The target was a protein-L-isoaspartate O-methyltransferase from Acetobacteraceae, a member of an enzyme family known for repairing damaged aspartyl residues in proteins.

Target sequence: MDEDERPMNFADARKWMVDGQIRPNKVTDLRISNAMLELPRHLFVPPAQAPRAHADEDVPLGNGRVLMQPMMQARLVQLAEVREGESVLILGAGTGYLAALIARLGARVTAVENDASLIALGRKALAETSVAPGTLQLVEGVLAEGGPAGTTYDVIVIEGEVQFIPTAVSDRLAEGGRLVAVCRKPGRAGAAVLGRRAGGTFSVTEVFDCTTAPLPGFTPEPSFAL

The starting binder was a nanobody, numbered here sequentially along its chain: QVQLQESGGGLVQPGGSLRLSCAASGRISSSDLMSWFRQAPGKEREFVATAYGSRRPTFYADSVQGRFTVSRDNAKNTVYLQMNSLKPEDTAVYYCAILVKLGRTSSEIYWGQGTQVTVSS

Folding the sequences together gives this model.
Amino acid sequence: MDEDERPMNFADARKWMVDGQIRPNKVTDLRISNAMLELPRHLFVPPAQAPRAHADEDVPLGNGRVLMQPMMQARLVQLAEVREGESVLILGAGTGYLAALIARLGARVTAVENDASLIALGRKALAETSVAPGTLQLVEGVLAEGGPAGTTYDVIVIEGEVQFIPTAVSDRLAEGGRLVAVCRKPGRAGAAVLGRRAGGTFSVTEVFDCTTAPLPGFTPEPSFAL
Amino acid sequence: QVQLQESGGGLVQPGGSLRLSCAASGRISSSDLMSWFRQAPGKEREFVATAYGSRRPTFYADSVQGRFTVSRDNAKNTVYLQMNSLKPEDTAVYYCAILVKLGRTSSEIYWGQGTQVTVSS
């Protein structure tokens, strides 16, 4: 029997995903690969999509939304350099898989999603997931408004492709903080970007080529453009 | 467009076996997933098993691993589900599905009409 045709359950699928997609693509933070081995990724997609949950592709969630492919999620989290105890804001959390991953790194996560059906699926998945109580909140909200008012974050993740980073979002980044996103400017290829706040200044650097599904609510408006 | 026809369902005693077949019409590529799902009364449709169109691992829900085997005959455009050691909790309508990737963010799922499997003493 060819090893490529061996029967696998979802735990085996997670090992297959990590060994085939994560480790070979220079994800060196073992906390990330360990979390991805443990988190039941198939629960974070619609049941009909479960067979596709561990493939190296974006998984459709409905309404133009996706669960981002495993390697890109892992690389974005690594780029953010999340430290234990840090506060993390996730915009466009979908069903909360990435939020659960980051919470397992020891962060305190606020995950904002505007699609109520994705929130409902995510709450169901999280109920079956080993995440420490009080380390993760999945909340309904307007994505481009930058999370709950009056709060700054050590890390911000925009989980989807955006044309720009609104000032309302970047203003929520604490001094010394990091923002990661997938940005696609008109007429250009998409890229993973790293934003930093240092000396009161927010700056953004393109780091590697990256494309995914557009995140709704980050379209240019006259009073809110970057 | 793909159309699917399941067959092979029926009544069986606990510990028995059944073999389901799903014949597909239309174009199916080697990258498509041919899968079995099931839906018991009052429950949501759940994943059972899947095979790729190429040489890749087959996947199973925990509840059926070791008892069920999915296989594919590409020449006949047919997927099979061999169900052994059947239990009453395997009672459900079994659906064949083909998951077709249309683009980065889109896919289509084509469902069969379902075939009833009943496991009772």
């Amino acid at each position: 029997m060819d090893e490529d045709e061996r029967p696998m359950n979802f735990a085996d699928a997670r090992k297959w995903m990590v060994d085939g997609q994560i480790r070979p693509n220079k994800v060196t933070d073992l906390r990330i690969s360990n979390a991805m081995l443990e988190l039941p990724r198939h629960l974070f997609v619609p049941p009909a999509q479960a067979p596709r949950a561990h493939a190296d592709e974006d998984v459709p969630l409905g309404n133009g939304r996706v669960l981002m492919q495993p390697m890109m999620q892992a690389r974005l989290v690594q780029l953010a350099e999340v430290r234990e105890g840090e506060s993390v804001l996730i915009l466009g959390a979908g069903t909360g898989y990435l939020a659960a991953l980051i919470a397992r790194l020891g962060a305190r996560v606020t995950a904002v999603e505007n699609d109520a059906s994705l929130i409902a699926l995510g709450r169901k998945a999280l109920a079956e997931t080993s995440v420490a109580p009080g380390t993760l909140q999945l909340v309904e909200g307007v994505l481009a408004e930058g999370g709950p008012a009056g709060t700054t974050y050590d890390v911000i993740v925009i989980e989807g492709e955006v044309q720009f980073i609104p000032t309302a979002v970047s203003d929520r980044l604490a001094e010394g903080g990091r923002l990661v996103a997938v940005c696609r400017k008109p007429g250009r290829a998409g890229a993973a970007v790293l934003g930093r706040r240092a000396g009161g200044t927010f700056s953004v650097t393109e780091v590697f080529d990256c494309t995914t599904a557009p995140l709704p609510g980050f379209t240019p408006e006259p009073s809110f453009a970057l | 467009q793909v159309q699917l026809q399941e067959s092979g369902g029926g009544l069986v005693q606990p510990g028995g076996s059944l073999r389901l077949s799903c014949a597909a019409s239309g174009r199916i590529s080697s990258s498509d997933l041919m899968s079995w799902f099931r839906q018991a009364p009052g429950k949501e449709r759940e994943f059972v098993a899947t095979a790729y169109g190429s040489r890749r691992p087959t996947f199973y829900a925990d509840s059926v691993q070791g008892r069920f085997t999915v296989s594919r005959d590409n020449a006949k455009n047919t997927v099979y589900l061999q169900m052994n050691s059947l239990k009453p909790e395997d009672t459900a309508v079994y659906y064949c599905a083909i998951l077709v990737k249309l683009g980065r963010t889109s896919s289509e799922i084509y469902w069969g009409q379902g075939t009833q499997v009943t496991v009772s003493s």

The site comprised the target's N-terminal segment around M8, a helix and loop spanning P47 to R52, a stretch from E57 to V66, and the loop from T211 to P214. All structures and binding effects described here were predicted computationally and are not experimental findings.

## Design 1: L33I

The binder's L33, in CDR1, rested against the target's P51 and R52. In the prediction, the L33I mutant looked about as good as the start, and the edit was not kept. Isoleucine touched only R52. The binder's Y52 gained a hydrogen bond to the target's P51 backbone, while backbone bonds to the target's D4 and R6 were lost, so the changes may have offset each other.

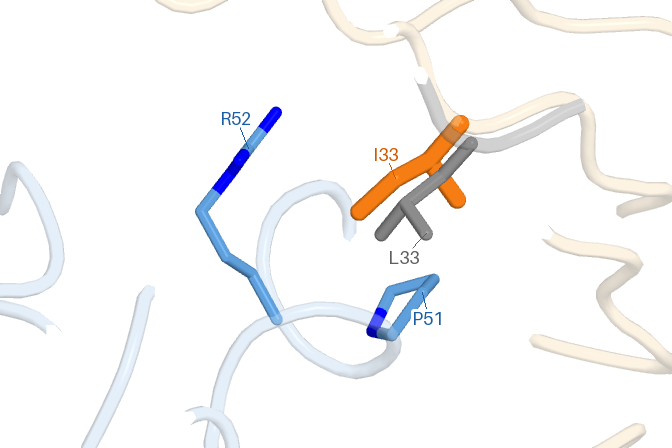
L33I beside the target's P51 and R52, with the old side chain gray, the new one orange and target residues blue. Throughout, dashed lines are the polar contacts of just the one model drawn; the discussion ignores those that don't recur across predictions.

## Design 2: Y52P

Y52, in the binder's CDR2, only grazed the target's P51 in the starting design. Against the target, Y52P made for a far worse predicted binder, with no reliable placement. Proline restricts the backbone and lacks an amide hydrogen, so it may have distorted CDR2.

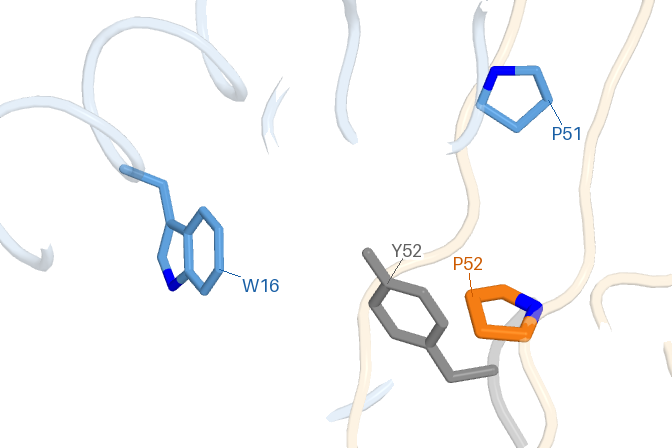
Y52P with the target's W16 and P51.

## Design 3: T105F

The binder's T105, in CDR3, contacted the target's V66 and A213. T105F was predicted to be favorable and became the best design so far. Phenylalanine kept those contacts and also reached the target's D58, T212 and P214, probably covering a largely nonpolar patch that threonine was too small to fill. Elsewhere, the binder's Y52 and R104 gained hydrogen bonds to the target backbone at P51 and T211, respectively, while those to the target's D4 and R52 disappeared.

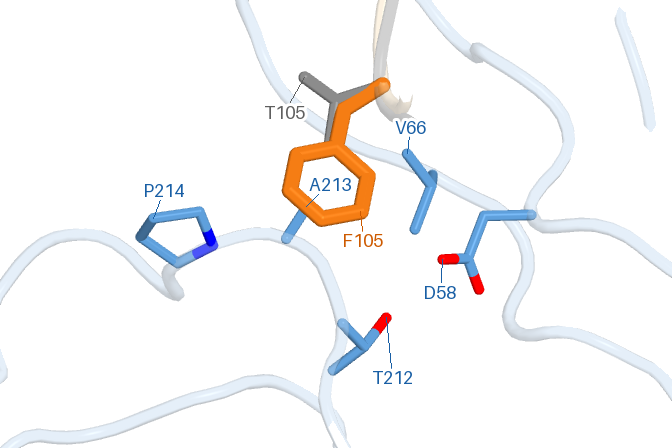
T105F among the target's D58, V66, T212, A213 and P214.

## Design 4: Y52G

With F105 in place, the binder's Y52 was hydrogen-bonded to the backbone of the target's P51. The Y52G mutant looked like a step backward in the model. Glycine made no persistent contact with the target, and removing the side chain presumably both cost the bond and loosened the loop.

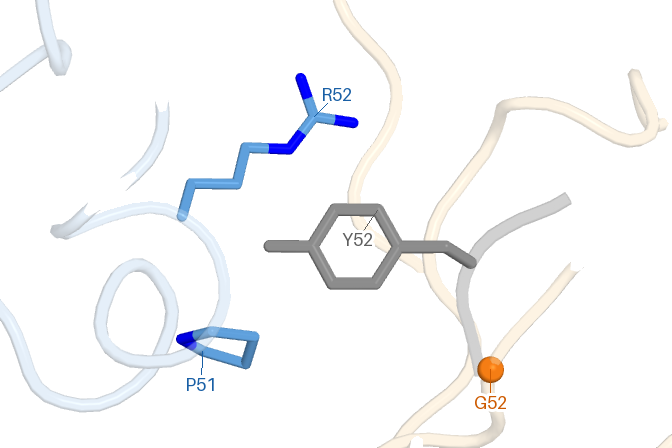
Y52G near the target's P51 and R52.

## Design 5: F105R

The binder's F105 lay against the target's D58, V66 and T212 to P214. F105R made for a much poorer predicted binder, and the complex could not be modelled with confidence. Although the acidic D58 was nearby, a flexible, charged side chain probably suited the rest of this patch badly.

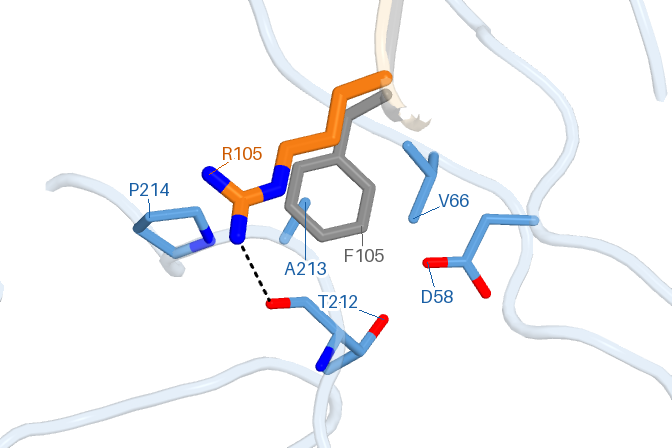
F105R with the target's D58, V66, T212, A213 and P214.

## Design 6: Y52N

Y52N replaced the binder tyrosine that bonded to the target's P51 backbone. The predicted effect was unfavorable. Asparagine can form hydrogen bonds, yet like glycine it held no lasting contact, which suggested that tyrosine's reach or ring mattered.

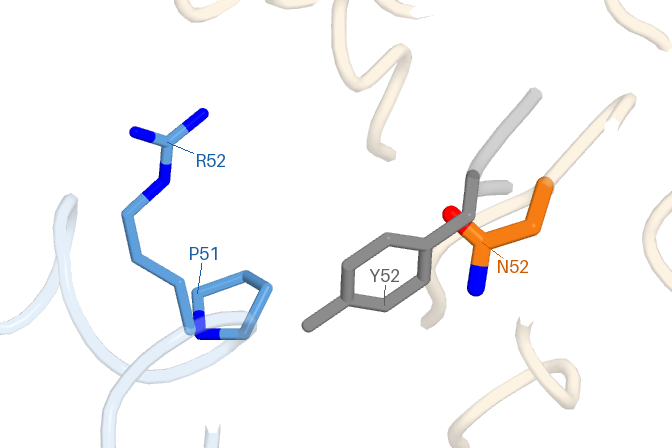
Y52N alongside the target's P51 and R52.

## Design 7: S106I

S106, in the binder's CDR3, made only glancing contact with the target's P60. The S106I mutant looked like a large setback in the prediction. Isoleucine engaged P60 no better, and the binder's R104 lost its hydrogen bond and packing with the target's T211. The bulky, branched side chain may have shifted the loop.

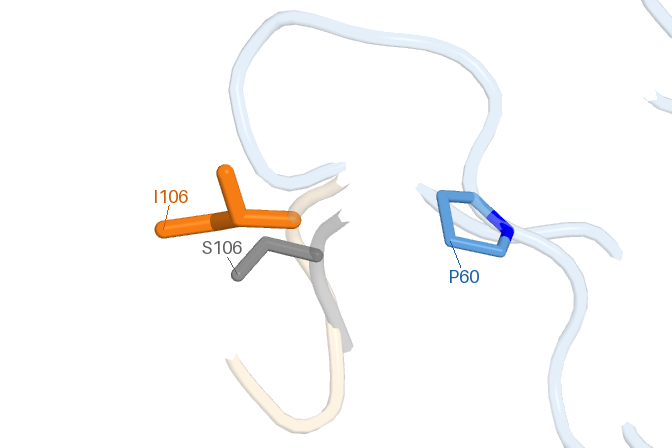
S106I next to the target's P60.

## Design 8: L99R

In the best design so far, the binder's CDR3 residue L99 leaned on the target's Q49. Against the target, L99R gave a far worse predicted binder, for which no dependable binding arrangement emerged. A longer, positive side chain may have been crowded here, or repelled by the target's R52.

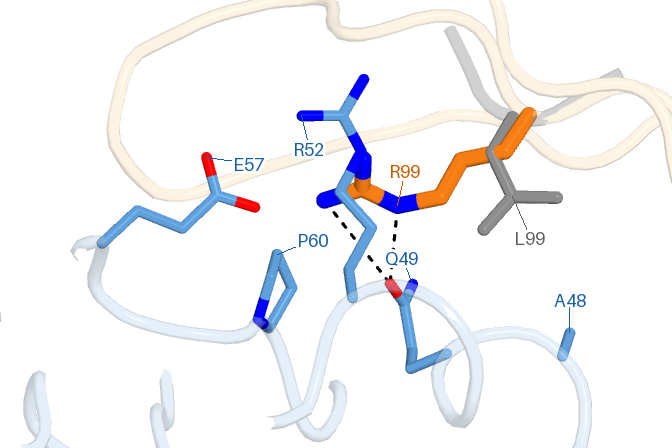
L99R amid the target's A48, Q49, R52, E57 and P60.

## Design 9: I109V

The binder's I109, late in CDR3, touched the target's A48. I109V was computed to be favorable, and T105F+I109V became the best design so far. Valine kept the same contact, so the contacts did not explain the gain. The shorter side chain may simply have fitted more easily against the helix.

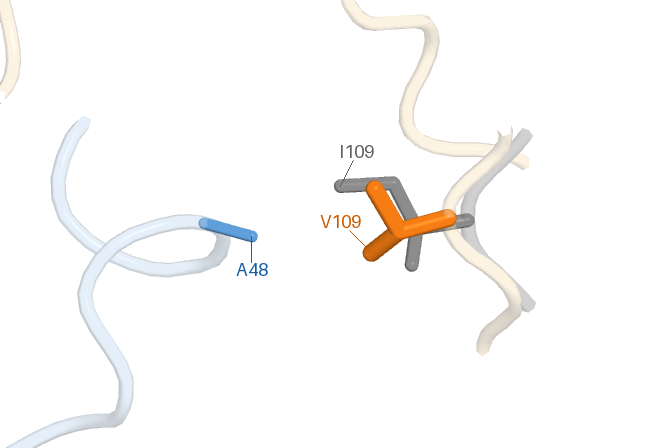
I109V against the target's A48.

## Design 10: F105N

The binder's F105 now contacted the target's D58, V66, T212 and A213. The F105N mutant looked like a long step backward in the model. Asparagine reached only V66 and A213, as threonine had, and the binder's R104 lost its salt bridge to the target's D58. A small polar residue apparently left the patch underfilled.

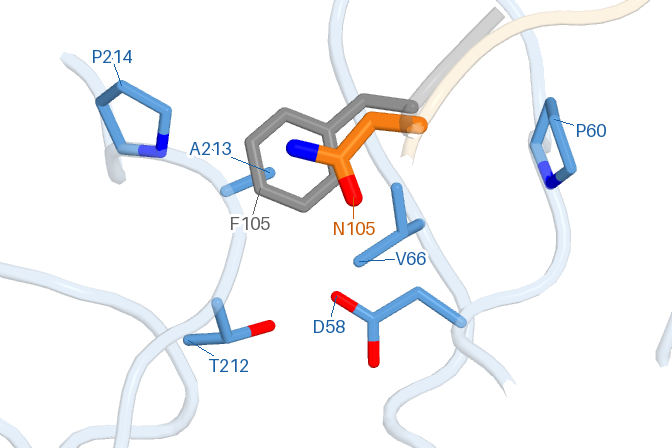
F105N with the target's D58, P60, V66 and T212 to P214.

## Design 11: F105H

F105H put another aromatic ring in place of the binder phenylalanine that covered the target's D58, V66, T212 and A213. It made for a much worse predicted binder, with no trustworthy placement. Histidine is smaller and more polar, so aromatic character alone seemed insufficient. Together with the other variants here, this pointed to a need for hydrophobic bulk.

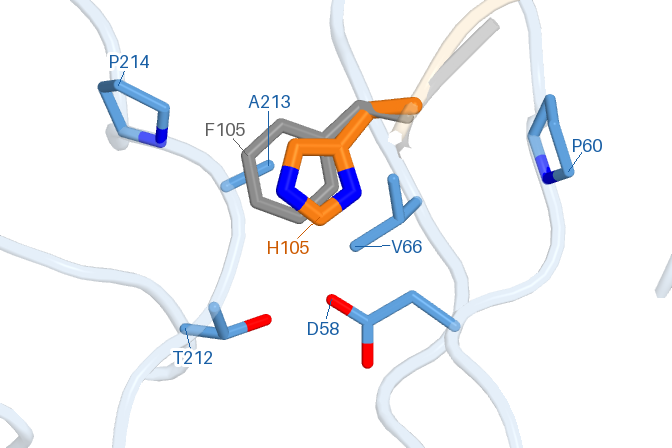
F105H facing the target's D58, P60, V66 and T212 to P214.

## Design 12: L33I

L33I was next made in the T105F+I109V background, where the binder's L33 still touched the target's P51 and R52. The edit was predicted to be favorable and was carried into the best design so far. Isoleucine again contacted only R52, which did not account for the gain. This time the edit cost no backbone bonds elsewhere, and its value appeared to depend on the surrounding sequence.

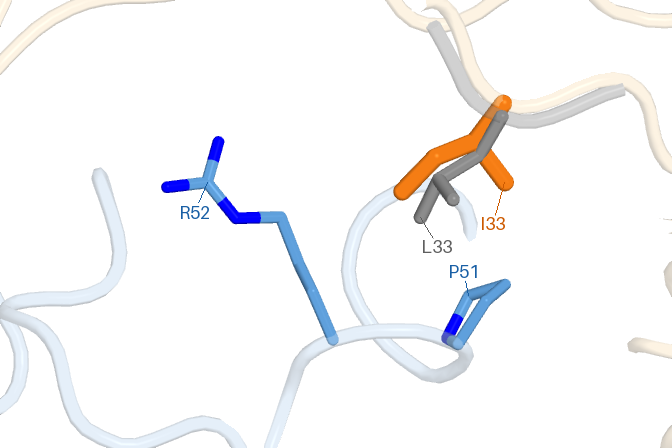
L33I in the T105F+I109V background, with the target's P51 and R52.

## Design 13: T50N

T50, in the binder's CDR2, sat against the target's P51. The modelled T50N mutant looked like a major step backward. Asparagine still touched P51, but the binder's P57 moved from the target's D4 to W16, its T58 lost the backbone bond to the target's M8, and its F59 left the target's N9. A polar amide against the proline ring may have pushed CDR2 out of alignment.

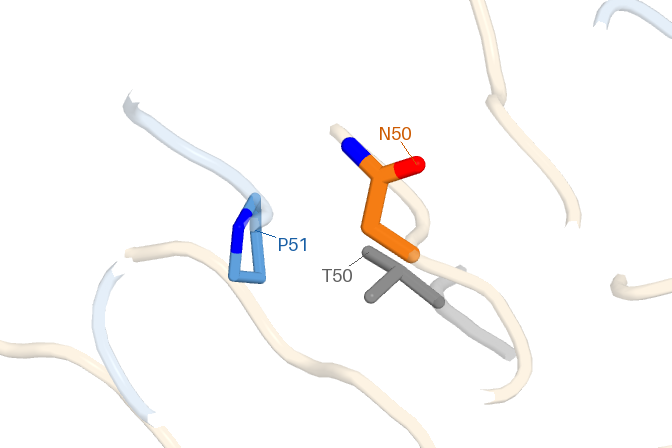
T50N beside the target's P51.

## Design 14: F59E

F59, also in the binder's CDR2, bridged two parts of the target, touching M8, N9, F10 and A13 as well as P51. F59E made for a far poorer predicted binder that could not be placed with any certainty. Glutamate probably sacrificed the ring's packing while burying a charge among mostly nonpolar residues.

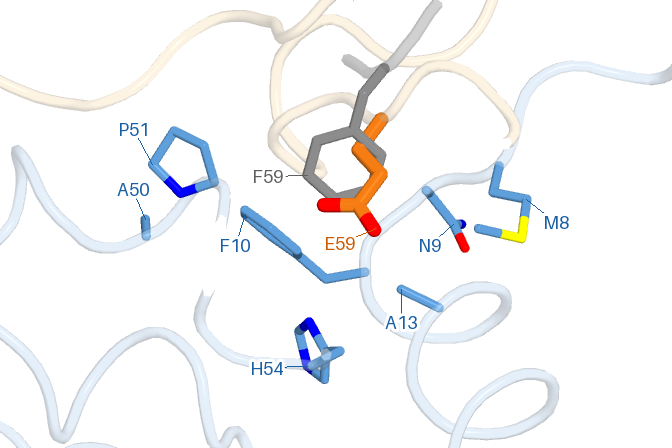
F59E among the target's M8, N9, F10, A13, A50, P51 and H54.

## Design 15: S107T

The binder's S107, in CDR3, was hydrogen-bonded to the target's Q49. S107T was predicted to be unfavorable. Threonine preserved the bond, while farther away the binder's R55 gained a salt bridge to the target's D2 and its D62 lost a hydrogen bond to the target's N9. The contacts offered no clear explanation, though the added methyl group may have fitted poorly.

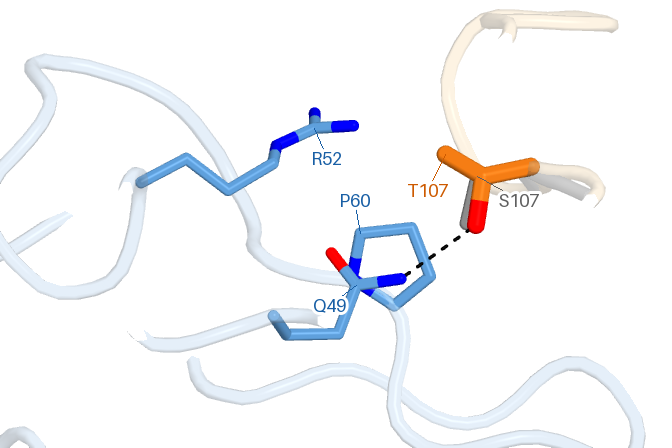
S107T near the target's Q49, R52 and P60.

## Design 16: S107P

S107P removed the binder hydroxyl that bonded to the target's Q49. In the prediction, this mutant looked like a severe setback. Proline kept no stable target contact, and the binder's K101 and R104 lost their salt bridges to the target's E57 and D58. New packing against the target's P51 and W16, and relief of a like-charge approach to its R52, did not compensate. Proline probably reshaped CDR3.

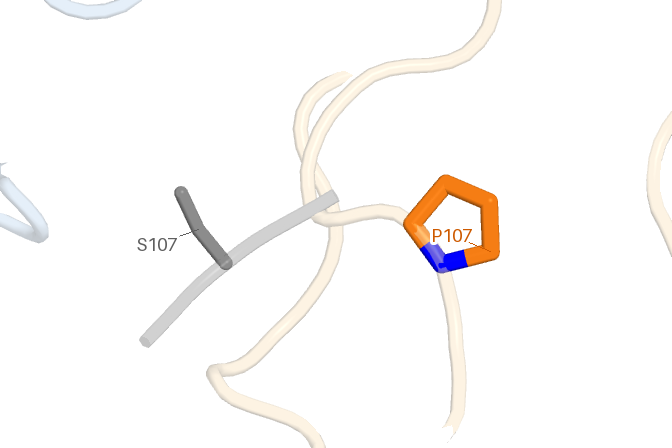
S107P with the old binder laid onto the new pose, where no target residue is close enough to be drawn.

## What the predictions favored

The best design overall was L33I+T105F+I109V, which had a confidently modelled interface and was predicted to bind far better than the start.

Final sequence: QVQLQESGGGLVQPGGSLRLSCAASGRISSSDIMSWFRQAPGKEREFVATAYGSRRPTFYADSVQGRFTVSRDNAKNTVYLQMNSLKPEDTAVYYCAILVKLGRFSSEVYWGQGTQVTVSS

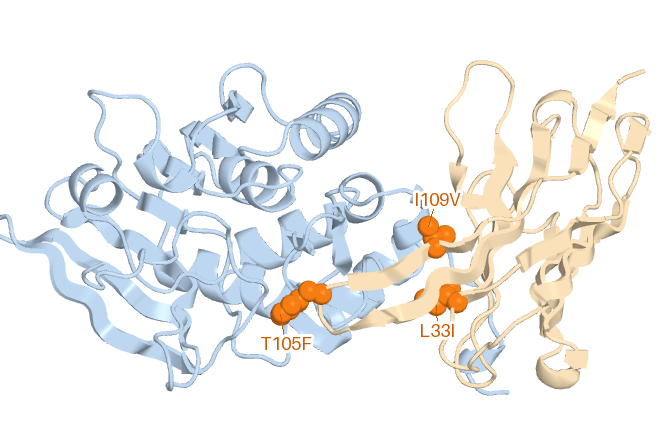
The whole final complex, with the target pale blue, the binder pale orange and the side chains that differ from the start as orange spheres.

The predictions favored large hydrophobic rings at two binder positions: F105 on the target's patch around V66 and A213, and F59 between the target's N-terminal segment and P51. Around the target's P51 and R52, they preferred the binder's T50, L99 and long, hydrogen-bonding Y52, with isoleucine at position 33 once the CDR3 edits were present. Small side chains suited the rest of the tested CDR3 positions: serine at 106, serine at 107 to bond with the target's Q49, and valine at 109 against the target's A48.

Other modelled contacts were never edited directly, so their individual value remained untested. These included backbone bonds from the binder's T58 and Y60 to the target's M8, and salt bridges from the binder's E44, K101 and R104 to the target's K124, E57 and D58, respectively.

The predictions argued against charged or polar replacements for the binder's F105, a charge at 59 or 99, asparagine at 50, shorter side chains at 52, branched ones at 106 or 107, and proline at 52 or 107.